Client: The target is ADP-ribose pyrophosphatase from Herelleviridae. What is the site like?

Consultant: It spans helix, strand and loop, with hydrophobic side chains among charged ones. The structures and outcomes we discuss are computed rather than measured, with each replacement's effect inferred from a predicted interface.

Client: Here is the target sequence: MNPKVISSEKLFKGAIFDLYRLSIKLANGVVANREIIKKSDSITMLVVNKDNKVLIEYEYRSPLYKTVAGFPAGLIKKDEDPYVTARRELQEETGLLVDPKAFKRVGIYTLSEGFTDERSHVFIVRLTKDNYKTVSTDFDDDEYIGDWKWVSLNSAENQVHSAAANLAIKEFRNISNK

And here is the starting minibinder, 63 residues long: MKTIYDKLVEEIGFDSIKEVQDFITKQMLEVGKKYGEPDYDKRWDEIMRLAKEYVKKKKEEKQ

Modelled complex:
């Protein structure tokens, strides 16, 4: 028989996630508890310029206790469309104001479905000389996102370890081979 | 060599880049509310027409 959720209890309401305990009747009839995290989906973007260099950022990742290289990313706000999120996050993090047509979603992937329902919407964003402009990054000090730079695809692949970013690289290589 | 933001200000008559950003965000949100996968390419192919209509209605409301 199919497993069935019997009950759901919110144990903790966090800033970016909620923790629940589910009671589930398993296929064998046994009742088990599962702690799960419910949170917003995220976006991840491979941004490539006219020279085929890709944008990498350096960001402190608290669960890893260190600064790592990654692609532009952000949480999708309540009621915000993923394409709006991608455009907003890119502008906020880099000052790049990009035509909406440049954002192409290549997939939606679960990140760790054993305990969280978060998915990442993975985008490829190809810049041309005509489809973006650089706007002022008059960030307040507390809005500074960090350093970013253009690197070769191979260099990005050697530095970036997130699953969503590596999926973006593989999708980009597949598209570029055609 | 002009982005759509520049074109909408300079050619269609938006008052500012900020207004264009807000307008584009609204168009993307309207597409994203549709059932199934959004078809942003169709909305984008019509964006100049939609922008002209937006500016026309804005001017009529001020009269």
């Amino acid at each position: 028989m199919n497993p069935k959720v019997i009950s759901s209890e919110k144990l903790f309401k966090g800033a970016i996630f909620d923790l629940y305990r589910l009671s589930i009747k398993l296929a064998n009839g046994v009742v088990a508890n599962r702690e799960i995290i419910k949170k917003s989906d995220s976006i991840t973007m491979l941004v490539v310029n006219k020279d085929n260099k890709v944008l990498i950022e350096y960001e402190y990742r608290s669960p890893l206790y260190k600064t790592v290289a990654g692609f532009p990313a952000g949480l999708i706000k309540k009621d915000e469309d993923p394409y709006v999120t991608a455009r907003r996050e890119l502008q906020e993090e880099t000052g790049l104001l990009v035509d909406p047509k440049a954002f192409k979603r290549v997939g939606i992937y679960t990140l760790s479905e054993g305990f969280t329902d978060e998915r990442s919407h993975v985008f490829i964003v190809r810049l041309t000389k005509d489809n973006y402009k650089t706007v002022s990054t008059d960030f307040d000090d507390d809005e500074y996102i960090g350093d970013w730079k253009w690197v070769s695809l191979n260099s990005a692949e050697n530095q970036v370890h997130s699953a969503a970013a590596n999926l973006a690289i593989k999708e980009f290589r597949n598209i570029s081979n055609k | 060599m002009k982005t759509i933001y520049d074109k909408l200000v300079e050619e269609i008559g938006f008052d500012s880049i900020k207004e264009v950003q807000d307008f584009i965000t609204k168009q993307m949100l309207e597409v994203g509310k549709k059932y199934g996968e959004p078809d942003y390419d169709k909305r984008w192919d019509e964006i100049m027409r939609l922008a002209k209509e937006y500016v026309k209605k804005k001017k009529e409301e001020k009269q």

With that as the working design, does the M28->K candidate show enhanced predicted affinity?

Consultant: No, greatly diminished. M28, on the binder's second helix, nestles against the target's Y83, V84, R87 and P100. With lysine, the binder has no reliable placement. The likely trouble is a positive charge pushed into a largely hydrophobic patch beside an arginine.

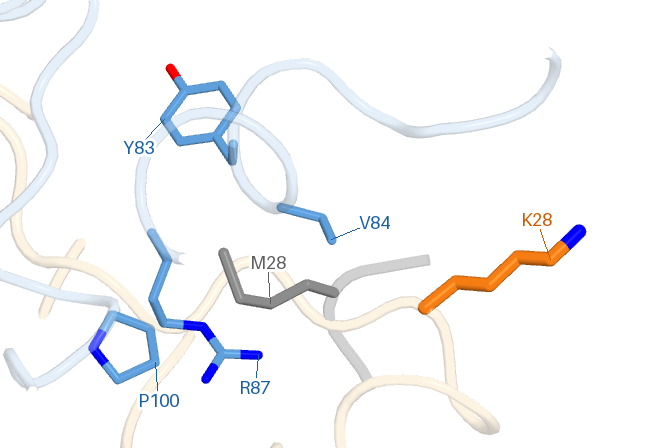
Binder M28->K, with the old side chain gray, the new one orange, and target residues Y83, V84, R87 and P100 blue. In every panel, a dashed line is a polar contact in that particular model; only those that persist from model to model count as bonds in the text.

Client: Is I24->L together with Y40->W an upgrade?

Consultant: No, a large predicted downgrade. The binder's I24, on helix 2, rests against target P100, while its Y40, on helix 3, hydrogen-bonds to target D81 and leans on Y83. Leucine branches differently, and tryptophan is bulkier and lacks the hydroxyl. The new complex is too uncertain to show which matters.

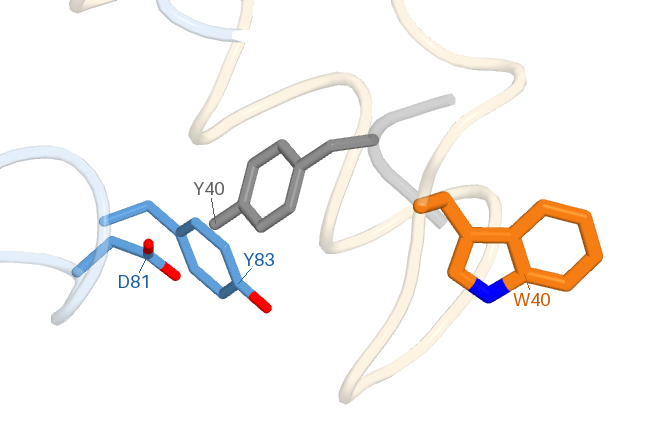
Binder Y40->W beside target D81 and Y83.

Client: If the binder carried M1->L and D6->L, would its binding get stronger?

Consultant: No, it is predicted to weaken instead. M1, at the binder's tip, touches target K129, and D6, on its first helix, forms a salt bridge with target K133. Leucine cannot make that bridge, which is a plausible cost, though the replacements come together and their contacts are unresolved.

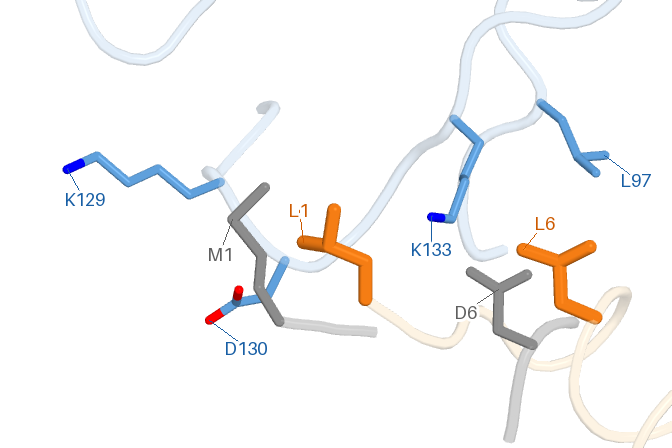
Binder M1->L and D6->L with target L97, K129, D130 and K133.

Client: Does Y40->W alone give better affinity than the working design has?

Consultant: No, poorer predicted affinity. No dependable arrangement emerges, but in this sequence the larger ring may not repay the loss of tyrosine's hydrogen bond to target D81. The drop is smaller than with I24->L included, suggesting that the leucine does harm of its own.

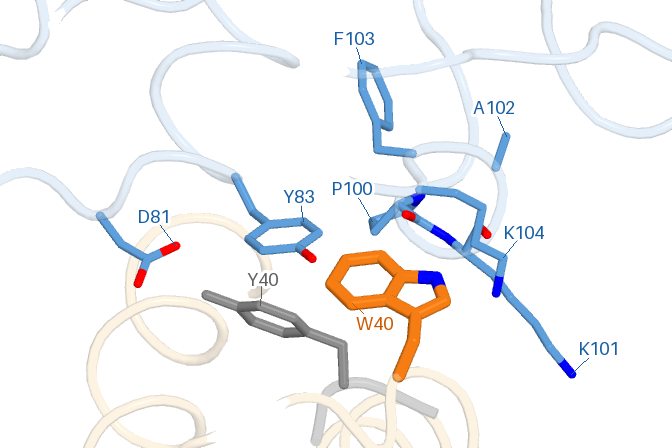
Binder Y40->W near target D81, Y83, P100 and K101.

Client: Does the candidate with T3->K and E37->Y show enhanced affinity?

Consultant: No, the expected affinity is sharply diminished. Both positions lie in binder loops: T3 meets the target's Y132 and K133, and E37 pairs with the target's R105. Lysine could be repelled by K133, and tyrosine gives up the salt bridge. Without a trustworthy structure, I cannot divide the blame.

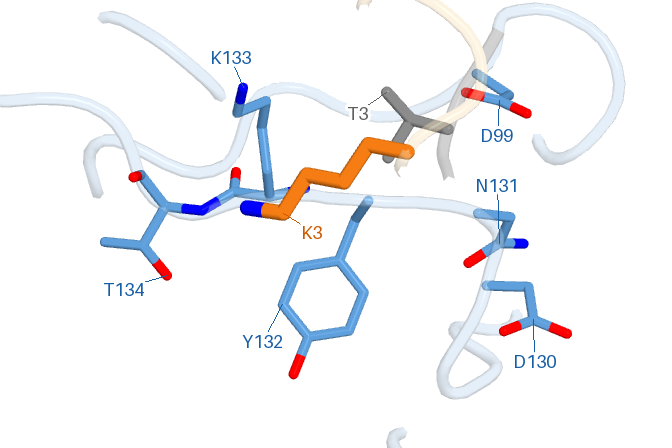
Binder T3->K near target D130, N131, Y132 and K133.

Client: Is T25->Y an upgrade?

Consultant: No, it is modelled as a downgrade. T25, on binder helix 2, sits against target V84 and hydrogen-bonds to target R87. Where tyrosine would settle is unclear, but its ring may be too large for a spot that suits a short polar side chain.

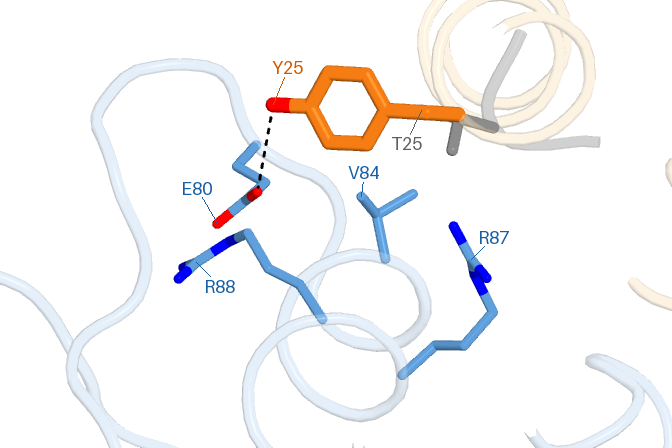
Binder T25->Y with target E80, V84, R87 and R88.

Client: If the binder carried M1->V, would binding get stronger?

Consultant: No, predicted binding stays about the same, so M1 remains. Valine touches target D130 in place of K129, and elsewhere binder E37 picks up a hydrogen bond to target Y83. This tolerance points toward D6->L as the problem in the earlier pair, although valine is an imperfect stand-in for leucine.

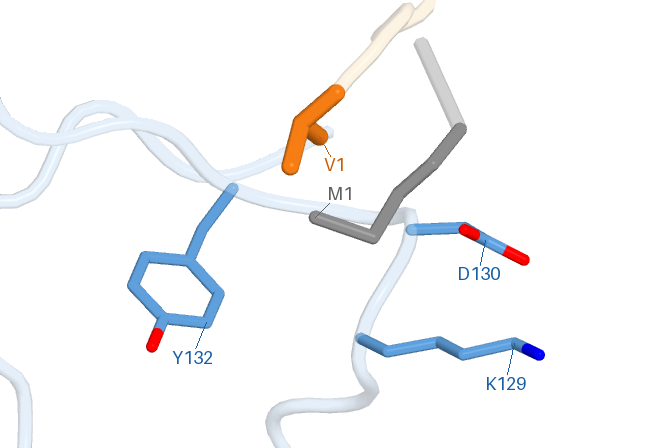
Binder M1->V beside target K129, D130 and Y132.

Client: Does Y5->K give better affinity than the working design has?

Consultant: No, far poorer in the prediction. Y5, on binder helix 1, lies across the target's L97, V98 and D99 and hydrogen-bonds to the backbone of V98. The lysine candidate finds no convincing fit, probably because a flexible, charged chain cannot reproduce a flat ring with a precisely held hydroxyl.

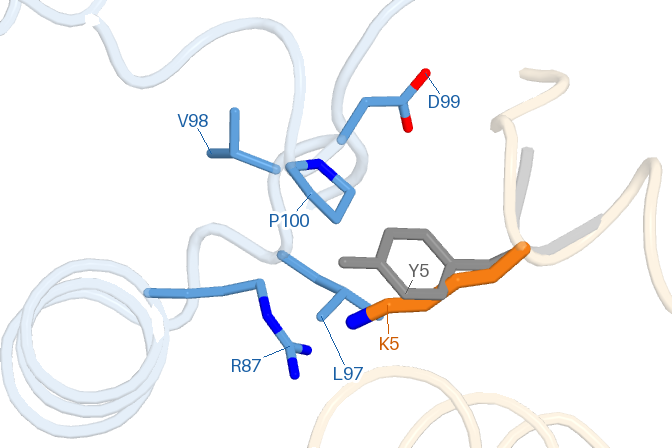
Binder Y5->K with target L97, V98, D99 and P100.

Client: Does combining Y5->I with M28->D enhance affinity?

Consultant: No, computed affinity is greatly diminished, and the binding geometry is uncertain. Isoleucine stays hydrophobic but cannot supply tyrosine's hydrogen bond to target V98. Aspartate puts a short, charged group where methionine reaches target Y83, V84 and P100. Either could account for the loss.

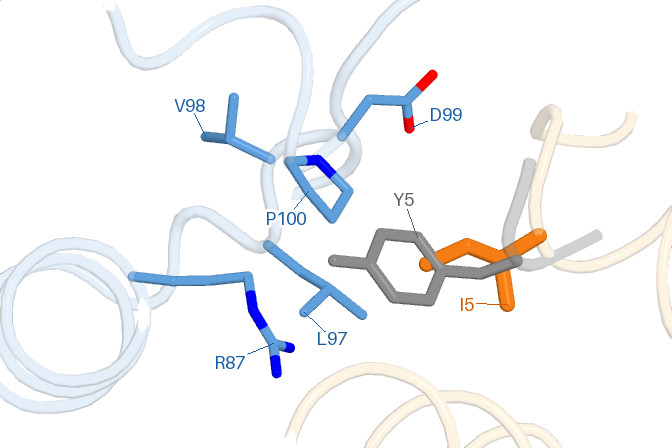
Binder Y5->I with target L97, V98, D99 and P100.

Client: Is I4->E with E37->D an upgrade?

Consultant: Yes, a predicted upgrade, and it becomes the working design. Binder D37 keeps the salt bridge to target R105, now also lying against that arginine and hydrogen-bonding to target Y83. On binder helix 1, E4 retains isoleucine's contact and backbone hydrogen bond with target D99, though it brings like charges close.

Elsewhere, binder Y5, M28 and L29 gain contact with target P100, D81 and D79, respectively, while binder Q21 and I24 slip off target L97 and P100. The shorter acid at position 37 offers a plausible explanation, but neither replacement is tested alone.

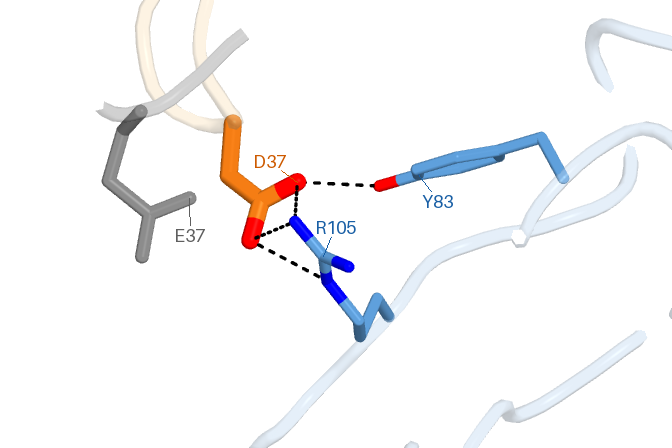
Binder E37->D beside target Y83 and R105.

Client: If that design carried Y5->Q and W44->R, would binding get stronger?

Consultant: No, it is expected to weaken severely. Binder Y5 now covers target L97, V98 and P100, and W44, on binder helix 3, presses against target P100 and K101. The new contacts cannot be assigned, but both aromatic surfaces vanish, and arginine may be repelled by K101.

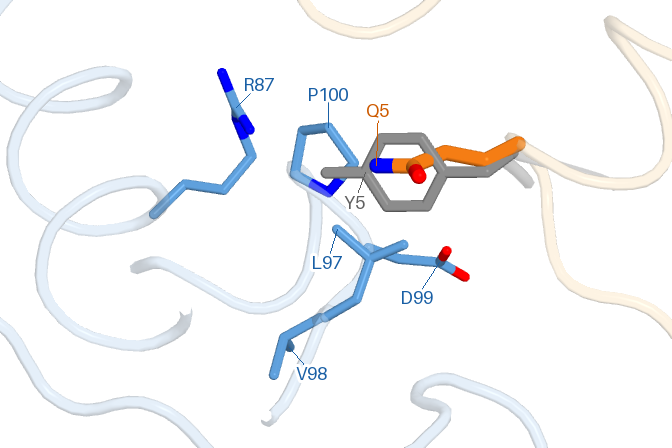
Binder Y5->Q with target L97, V98, D99 and P100.

Client: Does T25->D give better affinity than the working design has?

Consultant: Yes, better predicted affinity, so it is carried forward. Aspartate stays against target V84 and turns the hydrogen bond with target R87 into a salt bridge. Binder Q21 also regains target L97, and binder R43 forms a salt bridge with target D81. Unlike tyrosine, aspartate seems to match both the available space and the nearby charge.

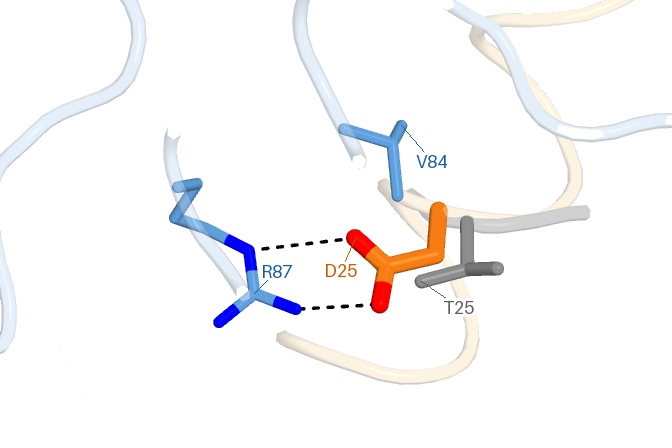
Binder T25->D beside target V84 and R87.

Client: Does the Y5->V candidate show enhanced affinity?

Consultant: No, predicted affinity is greatly diminished, with no well-defined complex. Valine is probably too short to span target L97 through P100, and it has no hydroxyl for the backbone of V98. Every replacement so far at this position removes both the ring and that hydroxyl.

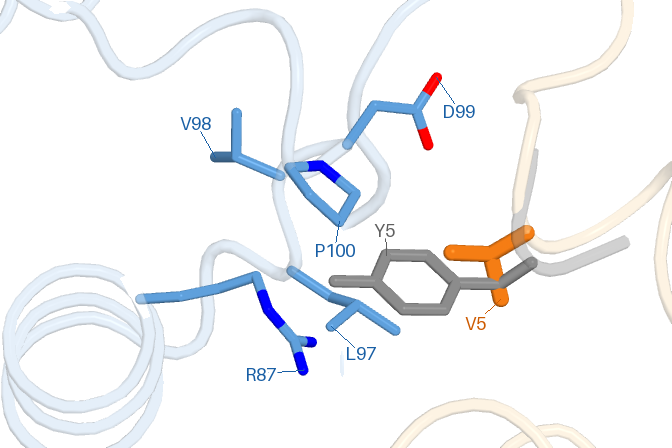
Binder Y5->V with target L97, V98, D99 and P100.

Client: Is I17->P an upgrade?

Consultant: No, a steep downgrade in the prediction. I17, on binder helix 2, only grazes target L97 and K133, so lost contacts hardly explain it. Proline lacks a backbone amide hydrogen and restricts the chain, so it may disturb the helix or the binder's own packing. There is no reliable structure to confirm that.

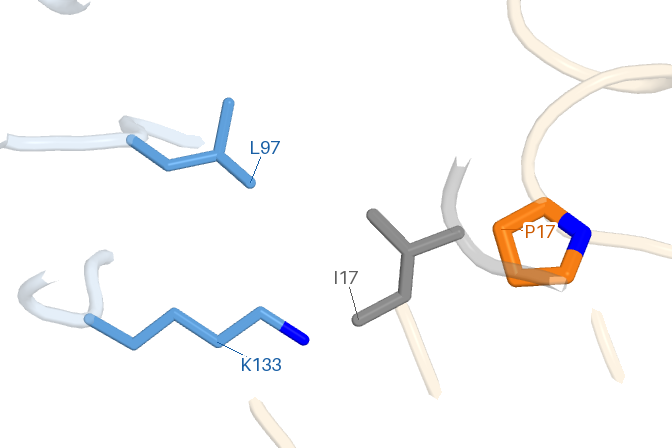
Binder I17->P near target L97 and K133.

Client: If the binder carried P38->K and Y40->W, would binding get stronger?

Consultant: Yes, it is predicted to get much stronger, and both join the working design. Beforehand, binder Y40 touches target Y83 and hydrogen-bonds to the backbone of target P100. W40 gives up that bond but spreads over Y83, P100 and K101. Position 38, in a binder loop, makes no lasting target contact as proline or lysine. A close approach between the positive charges of binder R43 and target R105 also disappears.

Y40->W alone hurts the starting design, so context appears to matter. Removing proline might let the loop accommodate the larger ring, or the replacements already adopted might. Neither new residue can take the credit alone.

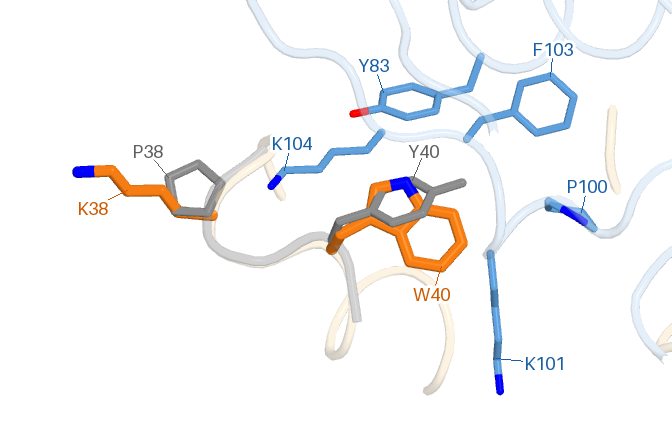
Binder Y40->W and P38->K with target Y83, P100, K101, F103 and K104.

Client: Which design comes out best overall?

Consultant: That last candidate, carrying I4->E, T25->D, E37->D, P38->K and Y40->W. It ranks far above the start, and its interface is predicted with confidence.

Its sequence is: MKTEYDKLVEEIGFDSIKEVQDFIDKQMLEVGKKYGDKDWDKRWDEIMRLAKEYVKKKKEEKQ

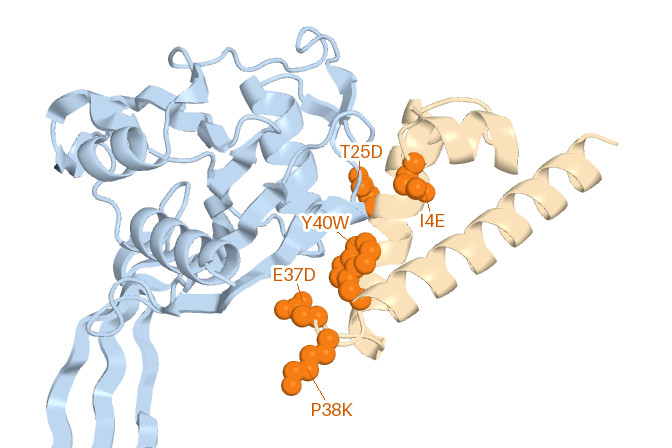
The final complex, with the target pale blue, the binder pale orange, and side chains that differ from the start as orange spheres.

Client: So what does this target want from a binder?

Consultant: The predictions favor a hydrophobic center. That means tyrosine at binder position 5, covering target L97 through P100 and bonding to the V98 backbone; methionine at 28, against target V84; and I24 and W44 against target P100. Tryptophan at 40 suits target Y83, P100 and K101, but is favored only alongside K38 and the other adopted replacements.

Around that center, they favor matched charges: short acids at binder positions 25 and 37 for target R87 and R105, binder D6 for target K133, and binder R43 for target D81. Position 1 accepts methionine or valine. They disfavor losing the tyrosine at 5, placing a charge at 28, adding a bulky ring at 25, or putting proline at 17.